# Editing a minibinder against a macro domain protein

The target is a macro domain-containing protein from Enterobacterales.

Target sequence: MSSLISYHIGDASIPIHNSTIIIHIVNNCGKWGEGFVISLSKRFPITKDSYLSWFKSGFNMGDVQFLSVDDENRIFVANMLAQNGIKKSVKDSKKYICYDSLENCLSEVSDFALKERLVVQLPMIGSGLGGGDWDTILFIIIKKLSYNKIRCHIFKLS

Starting binder: MSLTPQEIIEQLEKLIENAPEDKREILREIMDAAKHKIFRKDDDKEEKKRVVELLQEIFDELA

Co-folded model of the target and the binder:
């Protein structure tokens, strides 16, 4: 059996299939200004608006906000709260990703994707601004999604 | 949860041989990814401990 993970060059905010959930990590600071979220909110403005409302109403690390962004094509977005803080400068080497929270988020994504019969689409989450180790993040993705036979499309910009 | 990373991997390899056929391929992929992370030469980091912990979860599920 081939891997349930496919890699692509491109913008993860562009759905490549119908019946897809686009997942990505958000911080707990109410900030939506750098990285993948810029492309995501240009395409689906409700993602930013819903995140900011969610922040104002209160949320907890490990929570997931699921959004329908295109009813006709069955496109969803998951704002996964798995980053505690934000990077202050390019020299900041602190790790802001919380692996426990990411695991909880991906468990919820797995349940949602199975119930709604979705494939998952995502950028290289957590390793850039979040300061995480991609090999570890990929292992968590495999354990939480691929182990449950959920197909994932991972996008790199270059 | 007293097993070393190597002991967990050895036990999982045995369990994979007896696992349901529909799980064997993904379990082999998981083992390959885990070995890649655990046995790389780098500083002892939270990431290795995380991978071991998730492997322990799989072992507990299959055992």
């Amino acid at each position: 059996m081939s891997s349930l993970i496919s890699y692509h060059i491109g913008d993860a905010s562009i759905p490549i299939h119908n019946s897809t959930i686009i997942i990505h990590i958000v911080n707990n600071c109410g900030k939506w200004g750098e990285g993948f979220v810029i492309s995501l909110s240009k395409r689906f403005p409700i993602t930013k608006d819903s995140y900011l409302s969610w922040f104002k109403s209160g949320f907890n690390m490990g929570d997931v906000q699921f959004l329908s962004v295109d009813d006709e094509n069955r496109i969803f977005v998951a704002n996964m709260l798995a980053q505690n803080g934000i990077k202050k400068s390019v020299k900041d080497s602190k790790k802001y990703i919380c692996y426990d929270s990411l695991e909880n988020c991906l468990s919820e994504v797995s349940d949602f994707a199975l119930k709604e019969r979705l494939v998952v689409q995502l950028p290289m989450i957590g390793s850039g601004l979040g300061g995480g180790d991609w090999d570890t993040i990929l292992f968590i993705i495999i354990k939480k999604l691929s182990y449950n036979k959920i197909r994932c499309h991972i996008f790199k910009l270059s | 949860m007293s097993l070393t990373p190597q002991e967990i991997i050895e036990q999982l390899e045995k369990l994979i041989e007896n696992a349901p056929e529909d799980k064997r391929e993904i379990l082999r992929e998981i083992m390959d990814a885990a070995k890649h992370k655990i046995f790389r030469k780098d500083d002892d980091k939270e990431e290795k401990k995380r991978v071991v912990e998730l492997l322990q979860e799989i072992f507990d599920e299959l055992a």

Every structure and binding outcome here comes from prediction, not measurement.

## The binder's helix 3 end and preceding loop

Q: Briefly, what does the binder edit E61W do to predicted binding?

A: It impairs it greatly. E61, in helix 3, only grazes target Y147, and the mutant cannot be confidently placed. Tryptophan may be too bulky here. The starting binder remains the working design.

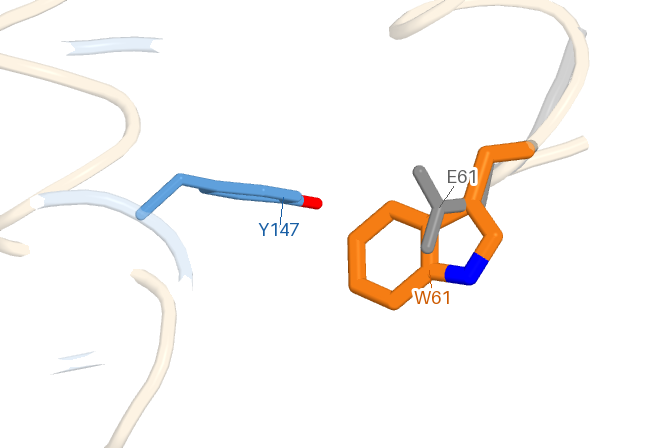
E61W overlaid on the earlier pose near target Y147, with the old side chain gray, the new one orange and target residues blue. Each close-up shows one of several predicted models, with close polar atoms joined by dashes; the discussion ignores those that don't recur across predictions.

Q: Is R40F predicted to be affinity-enhancing, affinity-reducing or affinity-neutral?

A: Strongly affinity-reducing. R40, in the loop, forms a salt bridge with target D135, and phenylalanine leaves no reliable binding arrangement. An aromatic ring may suit this acidic spot poorly.

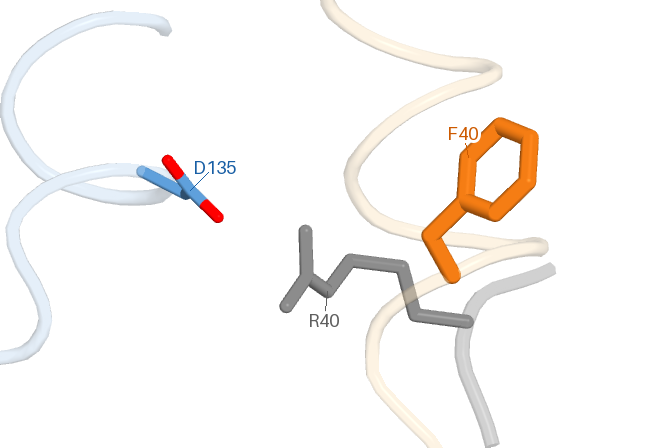
R40F overlaid on the earlier pose near target D135.

Q: Does R40T bring stronger predicted binding than the working design?

A: No, the two are about level, and R40 stays. Threonine makes no lasting target contact, so the bridge to D135 seems dispensable. The trouble with phenylalanine is then probably its bulk or greasiness.

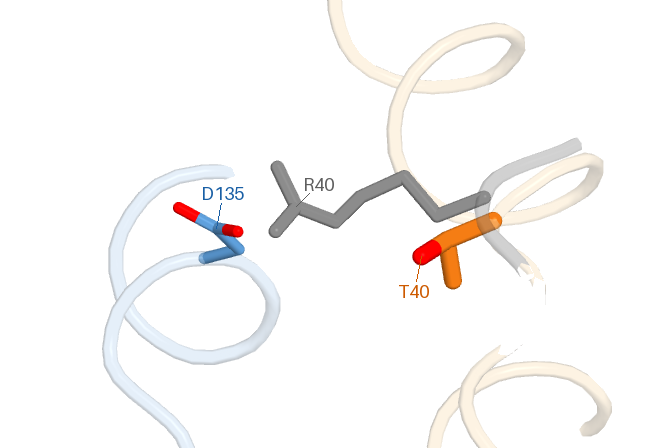
R40T near target D135.

Q: What does I58Y do to predicted binding?

A: It impairs it severely. I58, in helix 3, rests against target K143, whereas the mutant's placement is uncertain. Tyrosine may crowd a space that fits isoleucine.

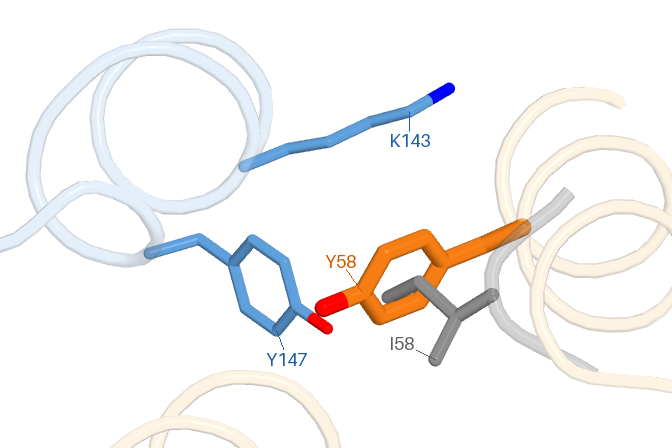
I58Y with target K143 and Y147.

## Where helices 2 and 3 meet the target

Q: How would you categorise the predicted effect of L54I?

A: Affinity-enhancing, and it joins the working design. L54, in helix 3, lies against target E103, F139, I140 and K143; isoleucine keeps all but I140. Binder I30 gains contact with target K143 and binder E46 with target Y99, while the binder's L55 leaves F139 and its E57 loses a salt bridge to K143. Branching nearer the backbone may seat the helices better, though these exchanges do not clearly explain the gain.

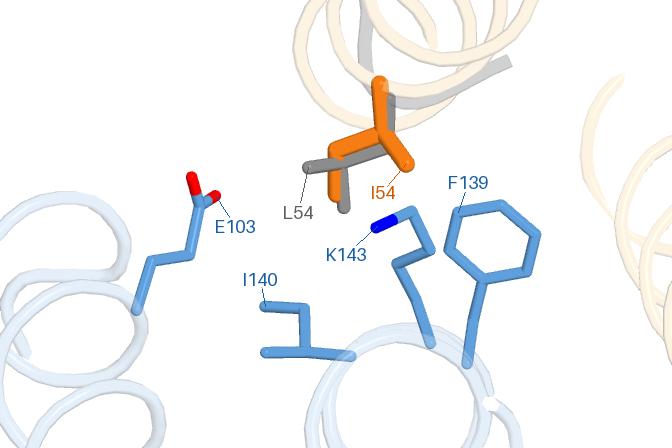
L54I among target E103, F139, I140 and K143.

Q: Does E47P strengthen predicted binding?

A: No, it weakens it. E47, in helix 3, forms a salt bridge with target K95, hydrogen-bonds to Y99 and touches D133 and T136. Proline retains only packing against Y99 and T136, suggesting that the carboxylate matters. It may also strain the helix.

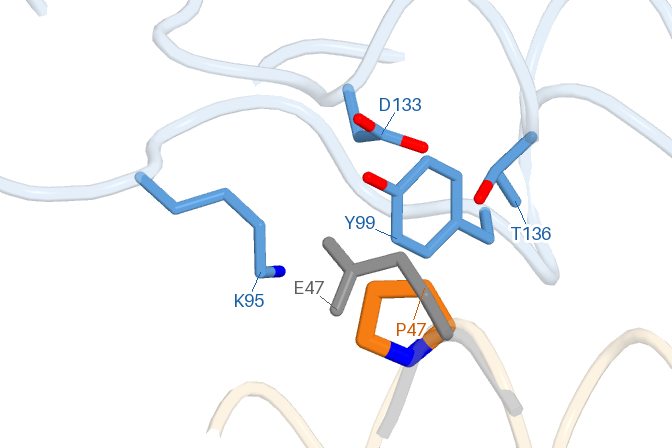
E47P with target K95, Y99, D133 and T136.

Q: In brief, how does I26L affect predicted binding?

A: It impairs it sharply. I26, in helix 2, nestles against target I142, S146 and Y147, but leucine gives no dependable model of the complex. Since the two are the same size, shape is the likely cause.

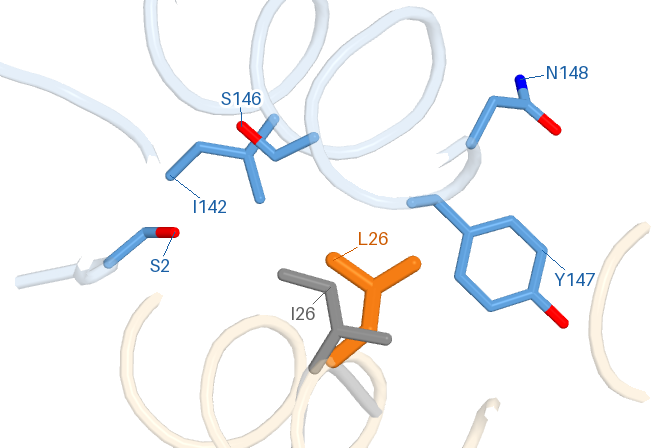
I26L overlaid on the earlier pose near target I142, S146 and Y147.

Q: Which category does E47M fall into?

A: Strongly affinity-reducing, by prediction, and how the mutant sits is unclear. Methionine has glutamate's reach but cannot pair with target K95 or hydrogen-bond well to Y99. As with proline, the missing carboxylate is a plausible cause.

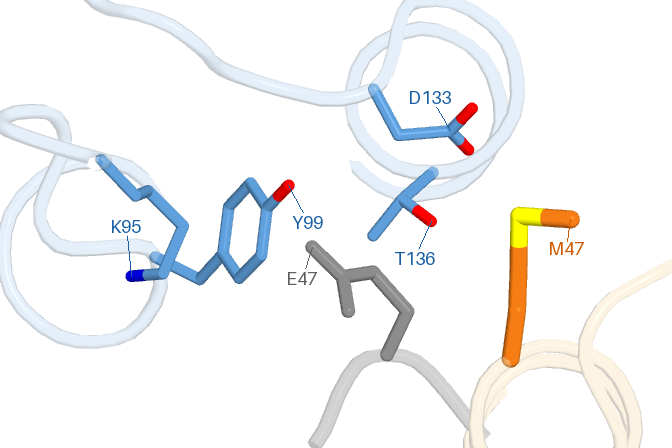
E47M with target K95, Y99, D133 and T136.

Q: Is E29A expected to bind more strongly than the working design?

A: No, far more weakly. E29, in helix 2, touches and hydrogen-bonds to target S2, and the mutant finds no convincing placement. Alanine probably lacks the length and polarity to hold the start of the target chain.

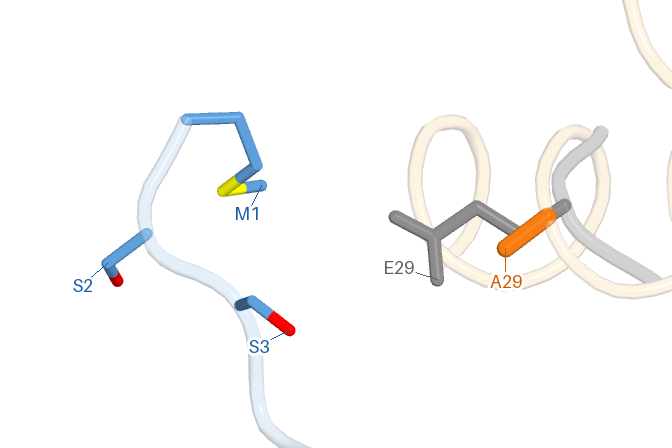
E29A with target M1, S2 and S3.

## Around the target's F139 helix

Q: What does I30L do to predicted binding?

A: It improves it greatly and is carried forward with L54I. I30, in helix 2, contacts target F139, I142, K143 and Y147; leucine keeps all but Y147. Binder I26 now reaches target L4 and K149, hinting that leucine lets the helix settle more favorably. The gain comes despite lost contacts, including binder E46's salt bridge to target K95, and despite binder E47 nearing the like-charged target D133.

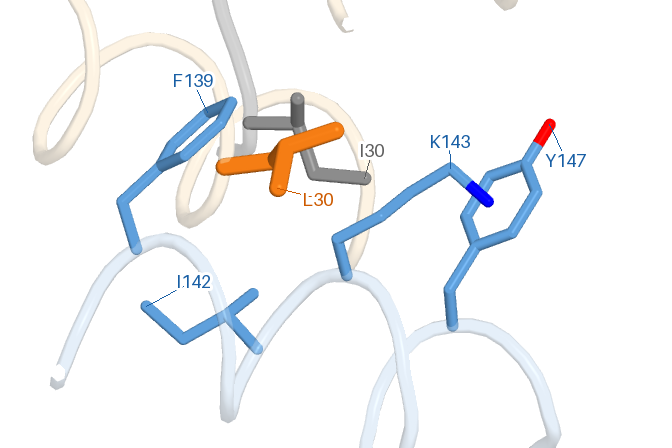
I30L among target F139, I142, K143 and Y147.

Q: Is I26A predicted to enhance affinity, reduce it or leave it alone?

A: To reduce it heavily. Alanine still touches target S146 and Y147 but loses isoleucine's contacts with L4 and K149, and binder A34 parts from target F139. Together with I26L, this suggests that both size and shape count here.

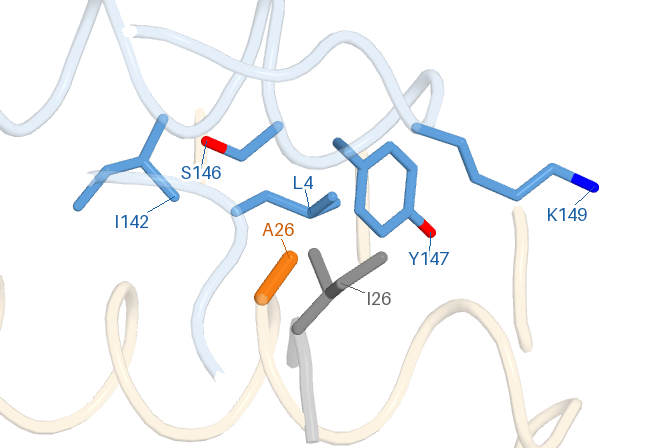
I26A with target L4, S146, Y147 and K149.

Q: Does R50I bring stronger predicted binding?

A: No, binding weakens. R50, in helix 3, leans on target Y99 and forms salt bridges with D100 and E103. Isoleucine keeps Y99 and adds I140, but that packing apparently cannot replace a positive charge facing an acidic patch.

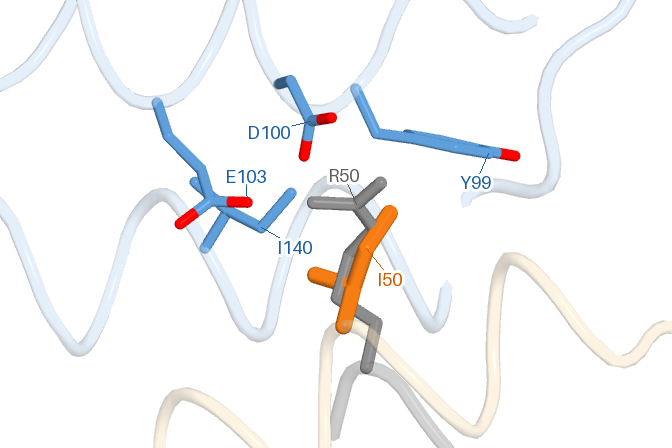
R50I with target Y99, D100, E103 and I140.

Q: Briefly, what is K23W expected to do to binding?

A: Impair it. K23, in helix 2, hydrogen-bonds to the backbone of target Y147. Tryptophan instead lies against Y147 and K149, while hydrogen bonds from binder E47 to target T136 and binder E61 to target Y147 disappear. The added surface seems a poor trade for these polar links.

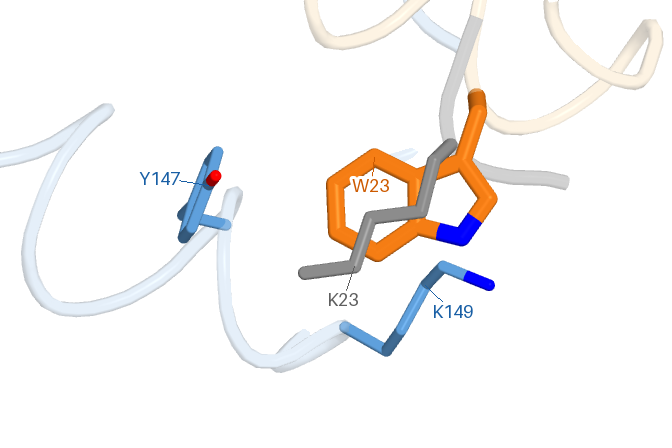
K23W with target Y147 and K149.

Q: How is I26L categorised with L30 in place?

A: Strongly affinity-reducing in the prediction, as before. Leucine touches target L4, S146 and Y147 but misses K149, and the hydrogen bonds from binder E47 to T136 and binder E61 to Y147 are lost. Isoleucine's branching appears to fit better in both settings.

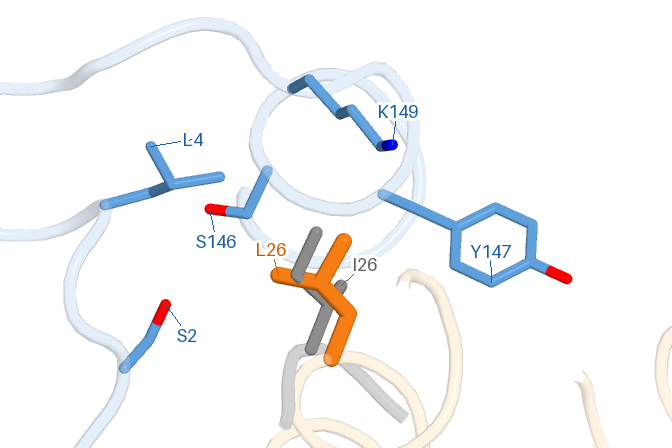
I26L with target L4, S146, Y147 and K149.

## The flanks of the central patch

Q: Does E47P strengthen predicted binding in the current working design?

A: No, it weakens it drastically. Proline still touches target Y99 and T136 but forfeits hydrogen bonds to both, along with the K95 salt bridge. Binder D44 also loses its bridge to K95. Removing the like charge beside target D133 evidently does not compensate.

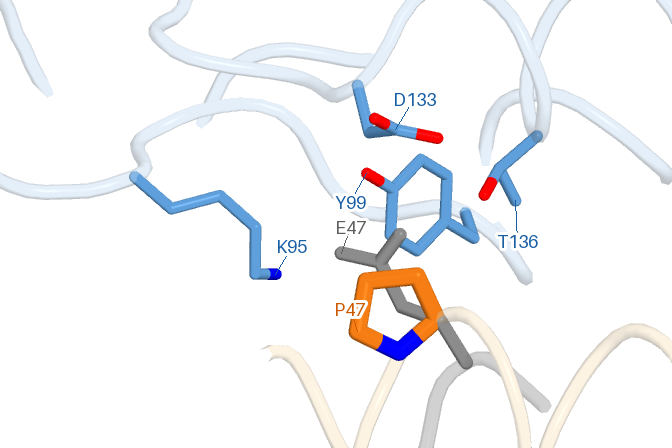
E47P with target K95, Y99, D133 and T136.

Q: What does E29T do to predicted binding?

A: It impairs it badly. E29 now hydrogen-bonds to target S3, whereas threonine merely brushes I142. Binder A33 also loses target F139, and binder K37 loses contacts with D135 and T136. Given the alanine result, polarity without glutamate's reach or charge seems insufficient.

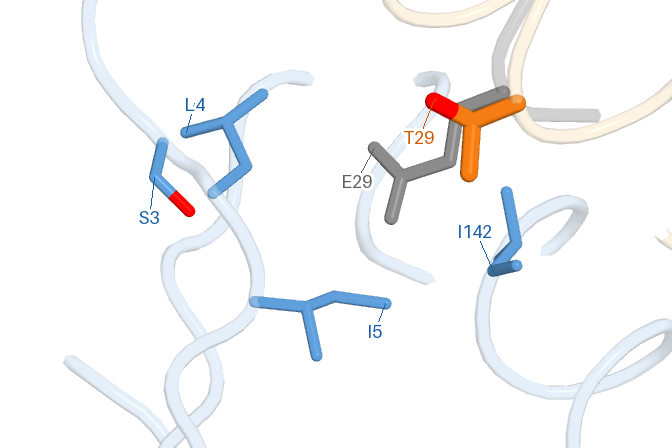
E29T with target S3, L4, I5 and I142.

Q: Which predicted category fits L27E?

A: Strongly affinity-reducing. L27, in helix 2, sits against target Y147, and the mutant yields no trustworthy arrangement. Burying a charge against that aromatic ring is probably costly.

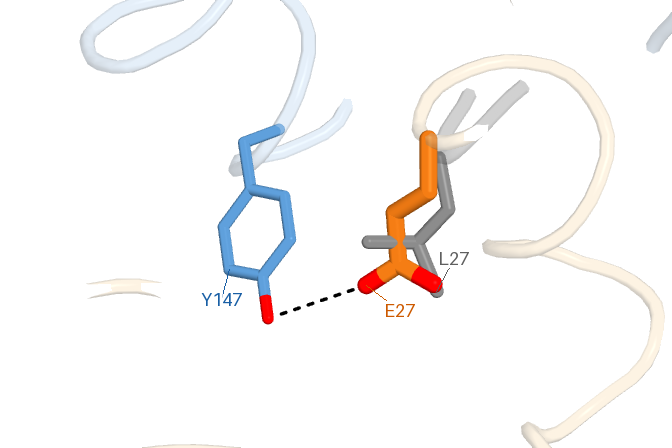
L27E beside target Y147.

Q: Does K37E bring stronger predicted binding than the working design?

A: No, much weaker. K37, in helix 2, forms a salt bridge with target D133, touches D135 and hydrogen-bonds to T136. With glutamate the binder's position is unresolved, plausibly because the nearby aspartates repel it.

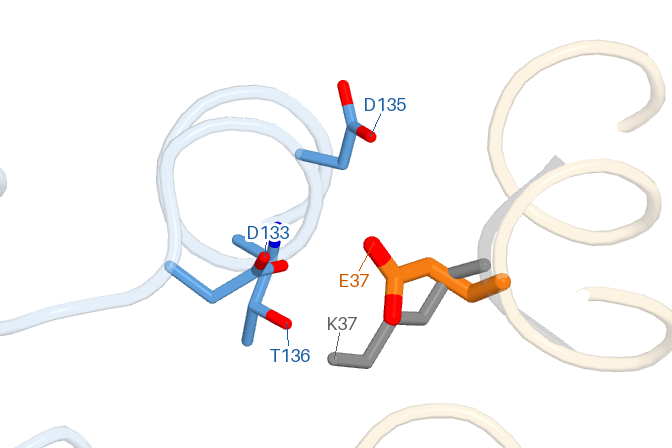
K37E with target D133, D135 and T136.

## What this target wants

The best design overall carries L54I and I30L. It is predicted to bind far better than the starting binder, with a confidently modelled interface.

Final binder: MSLTPQEIIEQLEKLIENAPEDKREILRELMDAAKHKIFRKDDDKEEKKRVVEILQEIFDELA

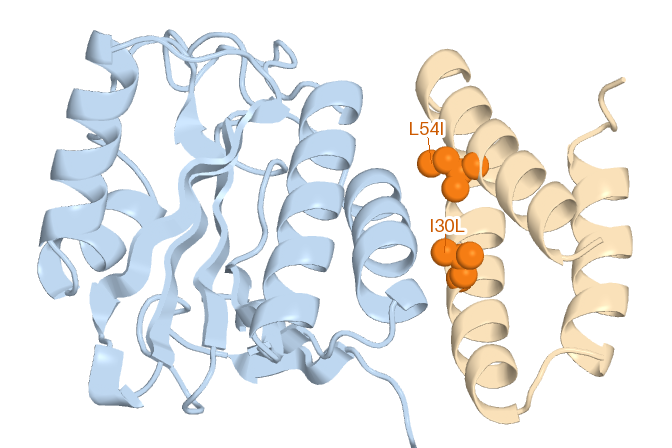
The final complex, with the target pale blue, the binder pale orange and the changed side chains as orange spheres.

The predictions favor a closely fitted aliphatic center: binder L30 and I54 against target F139 and K143, I58 against K143, and I26 and L27 against Y147. Branching matters by position, with leucine preferred at 30 and isoleucine at 26 and 54.

Around that center, they favor complementary charges and hydrogen bonds. Binder K37 faces target D133 and D135, binder R50 faces D100 and E103, and binder E47 engages K95, Y99 and T136. Binder E29 reaches the start of the target chain, and binder K23 reaches the Y147 backbone. Binder position 40 tolerates threonine in place of arginine.

The predictions disfavor the large aromatics tried at binder positions 23, 40, 58 and 61, shorter side chains at 26 and 29, loss of charge at 47 or 50, and glutamate at 27 or 37.